Replacements in a nanobody against an Entamoeba ADF-H domain protein

The surface this nanobody covered was a largely hydrophobic patch where two helical stretches meet a beta sheet, with the N-terminus and some glutamates along its rim. It belongs to an ADF-H domain-containing protein from Entamoeba, and the sequence used may be just one domain of it. All structures and binding outcomes here were computed, not measured.

Target sequence: MVEAAMKVMNSLDCPHGEYIILDYNQNKLVFRERGNGITELKNALHDDQVSFVLLALRLELQGIPDQVRLIFMHWKGPAVKRMVMVKANQFVQQALEILSPNHGQLEVIGKNEFTEAIISEKWKPSAGSHVIN

Starting nanobody: QVQLVETGGGLVQPGGSLKLSCAASGSLSSFKRLGWYRQAPGKQRELVATMLGPALSESEDSVKGRFTISRDNAKNTVYLQMNSLKPEDTAVYYCNAAEGLWSDESYWGQGTQVTVSS

Modelled complex:
Amino acid sequence: MVEAAMKVMNSLDCPHGEYIILDYNQNKLVFRERGNGITELKNALHDDQVSFVLLALRLELQGIPDQVRLIFMHWKGPAVKRMVMVKANQFVQQALEILSPNHGQLEVIGKNEFTEAIISEKWKPSAGSHVIN
Amino acid sequence: QVQLVETGGGLVQPGGSLKLSCAASGSLSSFKRLGWYRQAPGKQRELVATMLGPALSESEDSVKGRFTISRDNAKNTVYLQMNSLKPEDTAVYYCNAAEGLWSDESYWGQGTQVTVSS
């Protein structure tokens, strides 16, 4: 159940790399899975789906270690048809409300830059780009 | 303050169906999270089905495909359609509503007893 997954995401001891995936399907959001790991998450994103993700990272920020940051991702599968993409984009605000609070929001259109290092840089408000290619 | 009142519980044979209703004293459209919970004797209360805004509804794995949450905003009522009932579904069923999706503040009904007797 998505409620139990979000309870973990919002906990002080949320594991690094914890994630939730909501899929867009036929004008609905569907909770598909929760898991752990950046590689696991990358492999769970399907080329023919639009998905909305919340990812937890434990980062060192401003010299302070082990700070939890919740990162929202709008996965736009490269094989998704244009009509489906247009309809799915109408669900971004509802996905943001469900996957809240979050500290940053990323558009994910490919997997070439889907690494912890790049995600940890691009979620920040100061980043030059919030797109993962 | 909103009051929630559950009805529709009762005694049913295995394989039967029931539809639970939860009437709200106020507008349900202001609630972002609606849920049905159950508590069997000697067990913890558990989430059975939830509705998170209009876009997402979901049922717990043990009842998936059998139980469906829905709502009628005009009637200020939340429903739980329960099909293919099993003895293990025997519990008190509670309606819950929250204005915030992840708010600790929520409203509970008094519960309705569902008994599935083999």

Residues are numbered sequentially along each chain, with no antibody numbering scheme. In the starting model, the nanobody's CDR2 lay across the target's Val2, Leu22, Leu29, Phe31, Phe91, Gln94 and Ile98. CDR1 reached the target's Glu97, and CDR3 rested against Glu3, Met6, Glu97 and Ile98. Each mutant was made from the best design up to that point, which I call the parent sequence. Replacements are always in the nanobody.

1. The Leu56 to Ile mutant, in CDR2, was predicted to be a much weaker binder than the parent sequence. Leu56 had nestled among the target's Leu22, Leu29 and Ile98, whereas the mutant could not be placed reliably on the target. Isoleucine is just as large and greasy but branches next to the backbone, so I would infer that shape matters here. Leucine stayed.

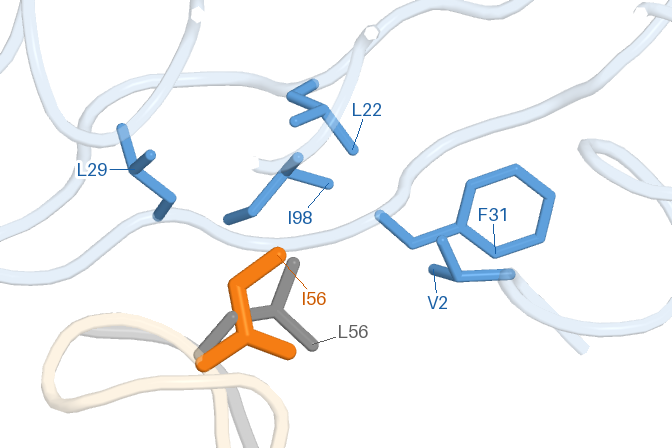
Leu56 to Ile near the target's Leu22, Leu29 and Ile98, with the old side chain gray, the new one orange and target residues blue. Throughout, dashed lines are the polar contacts of just the one model drawn; a bond that most other predictions lack is treated as absent in the text.

2. Ser59 to Leu, also in CDR2, left predicted affinity about level. Both side chains only grazed the target's Met1, and elsewhere the nanobody's Leu52 lost touch with the target's Val2. The extra hydrophobic bulk apparently found little to bury itself against, and the replacement was not kept.

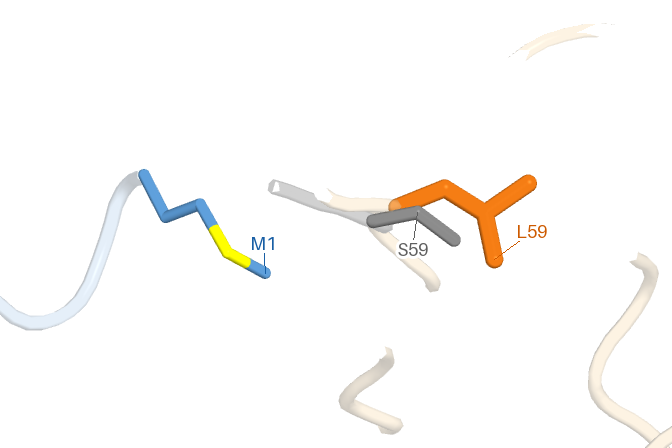
Ser59 to Leu beside the target's Met1.

3. For Arg33 to Val in CDR1, predicted binding was far lower. Arg33 had only brushed the target's Glu3, yet without it no dependable complex emerged. So light a contact does not explain the loss. The arginine may have offered a helpful charge near an acidic rim or supported the nanobody's own loops. It remained in place.

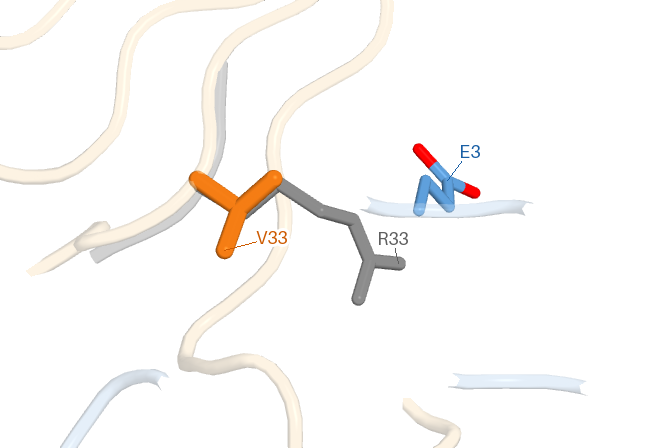
Arg33 to Val near the target's Glu3, with the mutant laid onto the earlier design's pose.

4. With Lys32 to Tyr in CDR1, predicted affinity decreased. Lys32 had formed a salt bridge with the target's Glu97. Tyrosine instead lay against Glu97 and Ile98 and hydrogen bonded to their backbone, while the nanobody's Arg33 gained a salt bridge with the target's Glu3. This looked like a richer interface, but the new contacts apparently did not repay the lost charge pair. Lysine was retained.

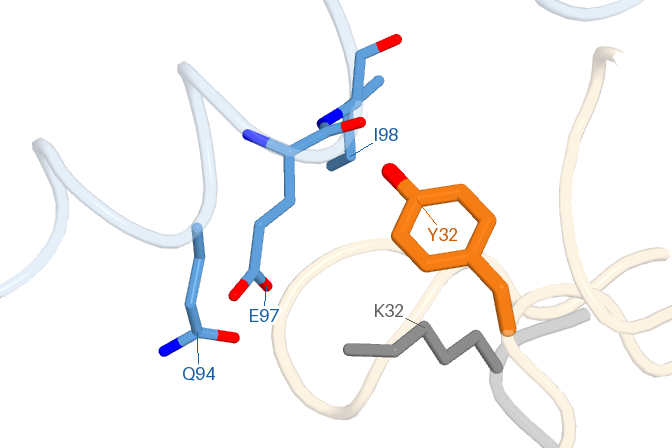
Lys32 to Tyr with the target's Gln94, Glu97 and Ile98.

5. Pro54 to His, in CDR2, gave a weaker predicted binder. Proline had rested against the target's Gln94, and histidine kept that contact while adding a hydrogen bond to it. The contacts therefore do not account for the decline, though a bulky ring may be awkward at this point in the loop. The parent sequence was unchanged.

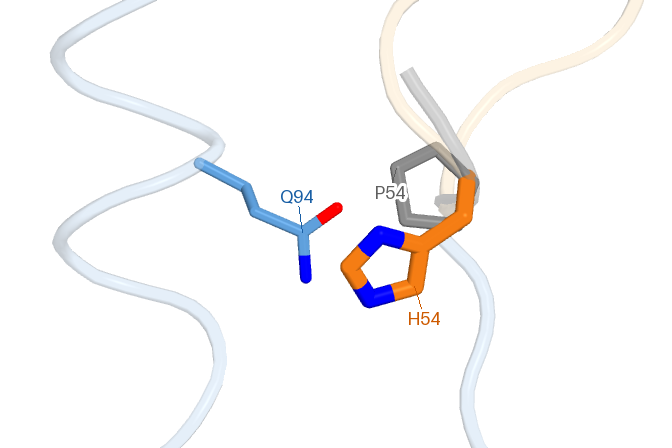
Pro54 to His next to the target's Gln94.

6. Leu101 to Val, in CDR3, sent predicted affinity up. Valine touched the same target residues as leucine, Glu97 and Ile98. Nearby, the nanobody's Trp102 picked up a contact with the target's Val2, while its Leu52 gave one up. Perhaps the shorter side chain let CDR3 settle more comfortably against the helix. This mutant became the parent sequence.

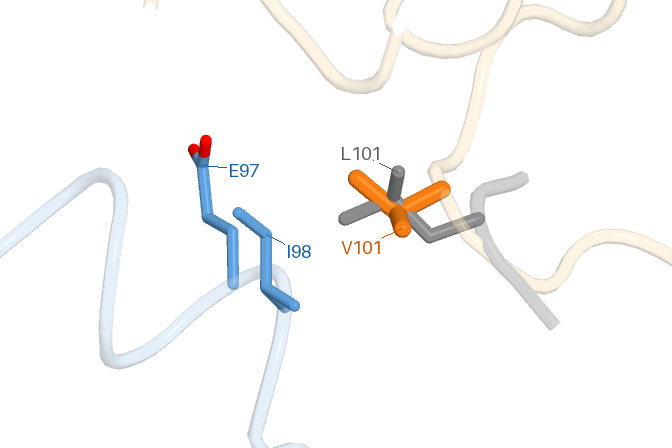
Leu101 to Val against the target's Glu97 and Ile98.

7. For Pro54 to Tyr, Leu56 to Tyr and Val101 to Glu together, predicted binding was far lower. The nanobody adopted a different pose, in which Tyr56 leaned on the target's Arg82 and neither Tyr54 nor Glu101 held a lasting contact. Tyrosine may have been too large for the space leucine filled, and glutamate would have faced the like charge of the target's Glu97. The blame cannot be divided among the three, and all were dropped.

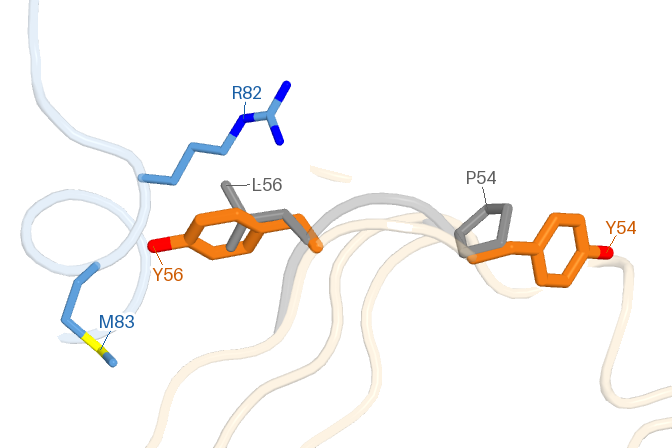
Leu56 to Tyr and Pro54 to Tyr with the target's Arg82 and Met83, the old binder laid onto the new pose.

8. The Leu56 to Asn mutant's predicted affinity fell sharply, and it had no trustworthy bound structure. Asparagine branches at the same point as leucine but ends in a polar amide, presumably a poor partner for the target's Leu22, Leu29 and Ile98. A similar outline did not seem to be enough, and leucine stayed.

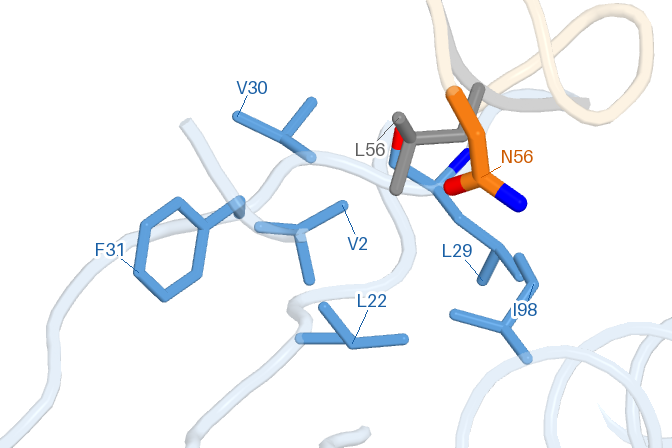
Leu56 to Asn near the target's Leu22, Leu29 and Ile98, with the mutant laid onto the earlier design's pose.

9. A CDR2 mutant combining Ala55 to Met, Glu58 to Ser and Ser59 to Gln was predicted to bind much more weakly. Its position on the target was uncertain. In the parent sequence, the backbone of Ala55 had hydrogen bonded to the target's Leu29 backbone and to Gln94, with the residue tucked against Leu29, Phe91 and Gln94. Glu58 had lain along the target's Met1 and Phe31 and hydrogen bonded to the backbone of Val2, while Ser59 hardly reached Met1. Crowding at 55 and lost reach at 58 are both plausible, but neither was isolated. None of the three was kept.

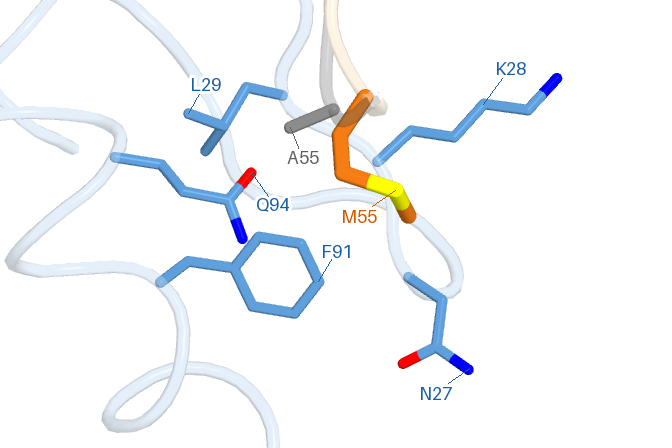
Ala55 to Met among the target's Lys28, Leu29, Phe91 and Gln94.

10. Lys32 to Arg moved predicted affinity upward. Arginine preserved the salt bridge with the target's Glu97 and also lay against that residue, although the nanobody's Trp102 lost its contact with the target's Val2. The longer side chain and broad guanidinium group probably allowed charge pairing and close contact at once. This became the parent sequence, now carrying Arg32 and Val101.

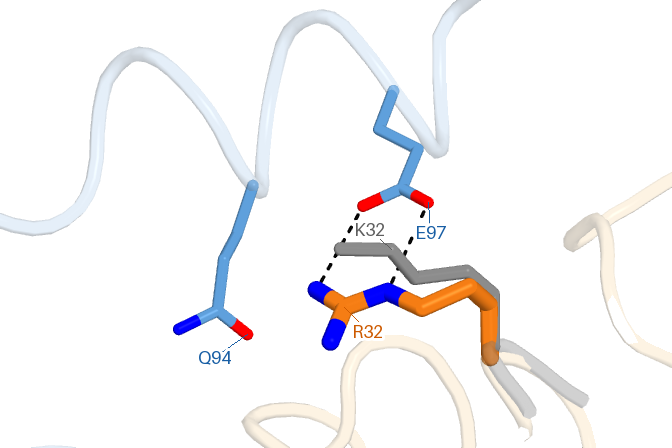
Lys32 to Arg with the target's Gln94 and Glu97.

11. For Ala55 to Arg, predicted binding was much lower, with no convincing docked arrangement. Alanine had sat against the target's Leu29 and Phe91, its backbone hydrogen bonded to Leu29 and Gln94. Such bonds require the loop to come very close, which probably leaves no room for a long side chain. That reading would also fit the earlier mutant containing Met55. Alanine was retained.

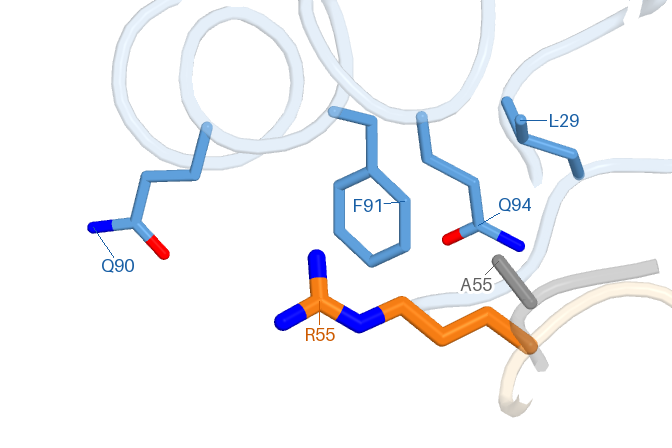
Ala55 to Arg near the target's Leu29, Gln90, Phe91 and Gln94.

12. With Leu56 to Glu, predicted affinity dropped steeply and the model settled on no credible complex. Taking over leucine's place among the target's Leu22, Leu29 and Ile98 would mean stripping water from a carboxylate with no positive partner in that cluster. That is a likely reason for the loss, and the replacement was discarded.

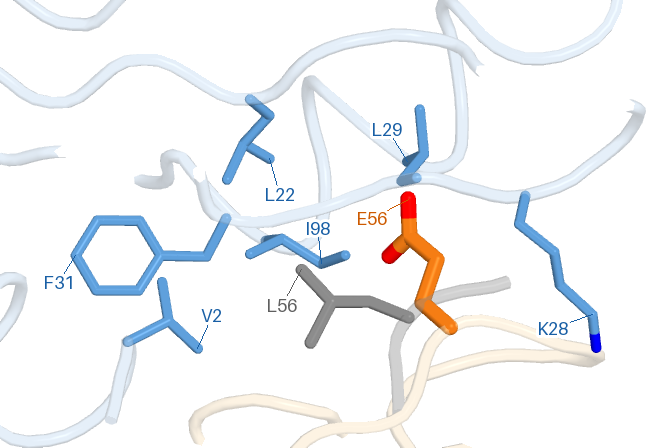
Leu56 to Glu near the target's Leu22, Leu29 and Ile98, with the mutant laid onto the earlier design's pose.

13. Val101 to Leu restored the original residue, now alongside Arg32, and gave a far weaker predicted binder. Leucine still touched the target's Glu97 and Ile98. The nanobody's Pro54 gained a backbone hydrogen bond to the target's Lys28, and Ala55 came against Gln94, but Arg32 kept only its salt bridge with Glu97 and no longer lay against it. The larger residue may have crowded the arginine, though these small shifts hardly explain the size of the drop. Valine stayed, having been favored with either lysine or arginine at 32.

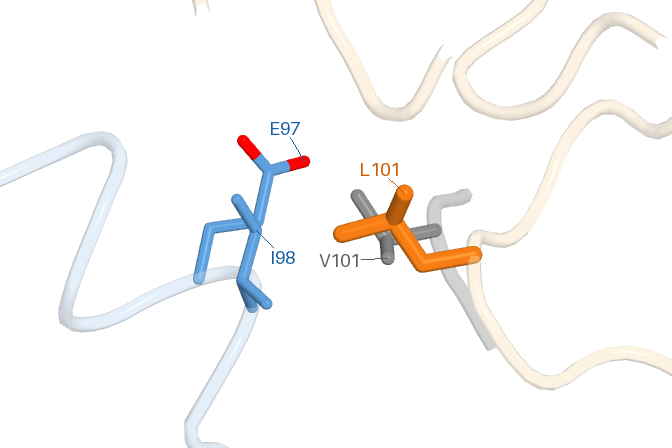
Val101 to Leu against the target's Glu97 and Ile98.

14. Arg32 to Leu took predicted affinity down. Leucine still rested on the target's Glu97 but could not form the salt bridge. Since both tyrosine and leucine had lost to a basic residue here, positive charge appears to be what this position contributes most. Arginine remained.

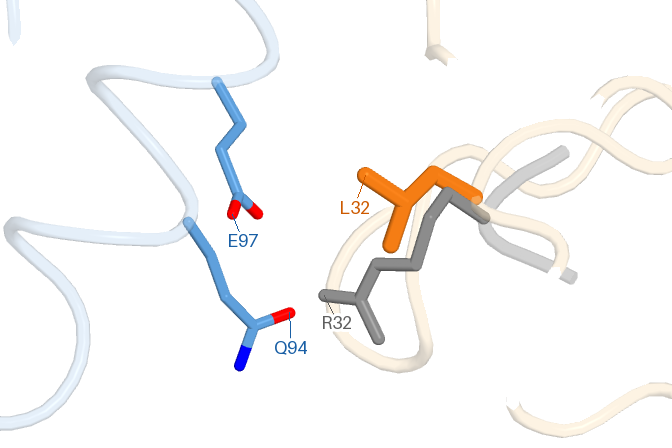
Arg32 to Leu with the target's Gln94 and Glu97.

15. For Leu28 to Ile in CDR1, combined with Thr50 to Ser and Pro54 to Glu in CDR2, predicted binding was higher. Position 28 had no persistent target contact before or after. Ser50 traded threonine's contact with the target's Met1 for a hydrogen bond to Glu3. Glu54 made a backbone hydrogen bond to the target's Gln94, which proline had by then only skimmed. The nanobody's framework residue Leu47 also came against Glu3, while its Glu58 ended up near that same negative charge, a possible cost. The new hydrogen bonds may have helped, but no single replacement can be credited. All three entered the parent sequence.

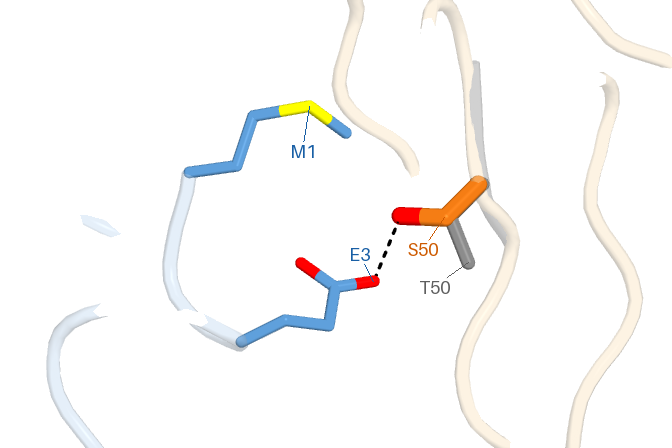
Thr50 to Ser with the target's Met1 and Glu3.

16. The Leu56 to Val mutant's predicted affinity decreased greatly, and no reliable binding mode was found. In this parent sequence, leucine reached the target's Val2 as well as Leu22, Leu29 and Ile98. Valine is shorter and, like isoleucine, branches beside the backbone. Taken with the other replacements here, this suggests a pocket needing both leucine's shape and its nonpolar character. Leucine was kept.

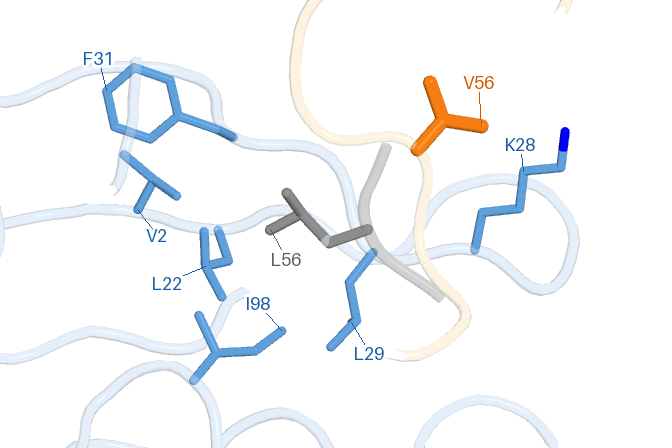
Leu56 to Val among the target's Val2, Leu22, Leu29 and Ile98.

17. Ser59 to Gly was predicted to make a much weaker binder, with no well-defined placement on the target. Serine's faint contact with the target's Met1 does not explain that. Because leucine had been tolerated here, my guess is that glycine loosened the backbone next to Glu58 and the rest of CDR2. Serine stayed.

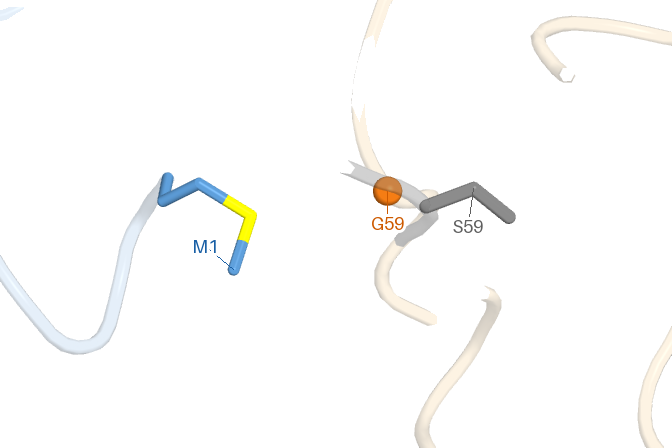
Ser59 to Gly beside the target's Met1.

The best design overall was mutant 15, which differed from the start by Leu28 to Ile, Lys32 to Arg, Thr50 to Ser, Pro54 to Glu and Leu101 to Val. It was predicted to bind far better than the starting nanobody, and its interface was modelled with confidence.

Final nanobody: QVQLVETGGGLVQPGGSLKLSCAASGSISSFRRLGWYRQAPGKQRELVASMLGEALSESEDSVKGRFTISRDNAKNTVYLQMNSLKPEDTAVYYCNAAEGVWSDESYWGQGTQVTVSS

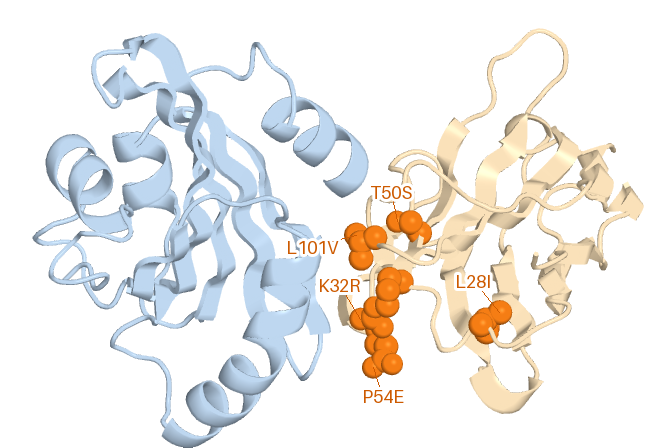
The whole final complex, with the target pale blue, the nanobody pale orange and the side chains that differ from the start as orange spheres.

For this target, the predictions favored a closely fitted CDR2 at the center. That meant leucine at nanobody position 56, filling the space among the target's Val2, Leu22, Leu29 and Ile98, and a small alanine at 55, letting the backbone pair with the target's Leu29. At the target's Glu97, they favored a positive residue at 32, arginine over lysine, and a compact valine at 101.

Nanobody Ser50 and Glu54 supplied hydrogen bonds to the target's Glu3 and Gln94, but were favored only as a set with Ile28. Trp102 covered the target's Glu3, Met6 and Ile98, and Glu58 spanned Met1, Val2 and Phe31. Both look worth keeping, although the tryptophan was never replaced and the glutamate never on its own.

The predictions argued against beta-branched or polar residues at 56, long side chains at 55, uncharged residues at 32, histidine at 54 and leucine at 101. They also argued against valine at 33 and glycine at 59, even though those positions scarcely met the target.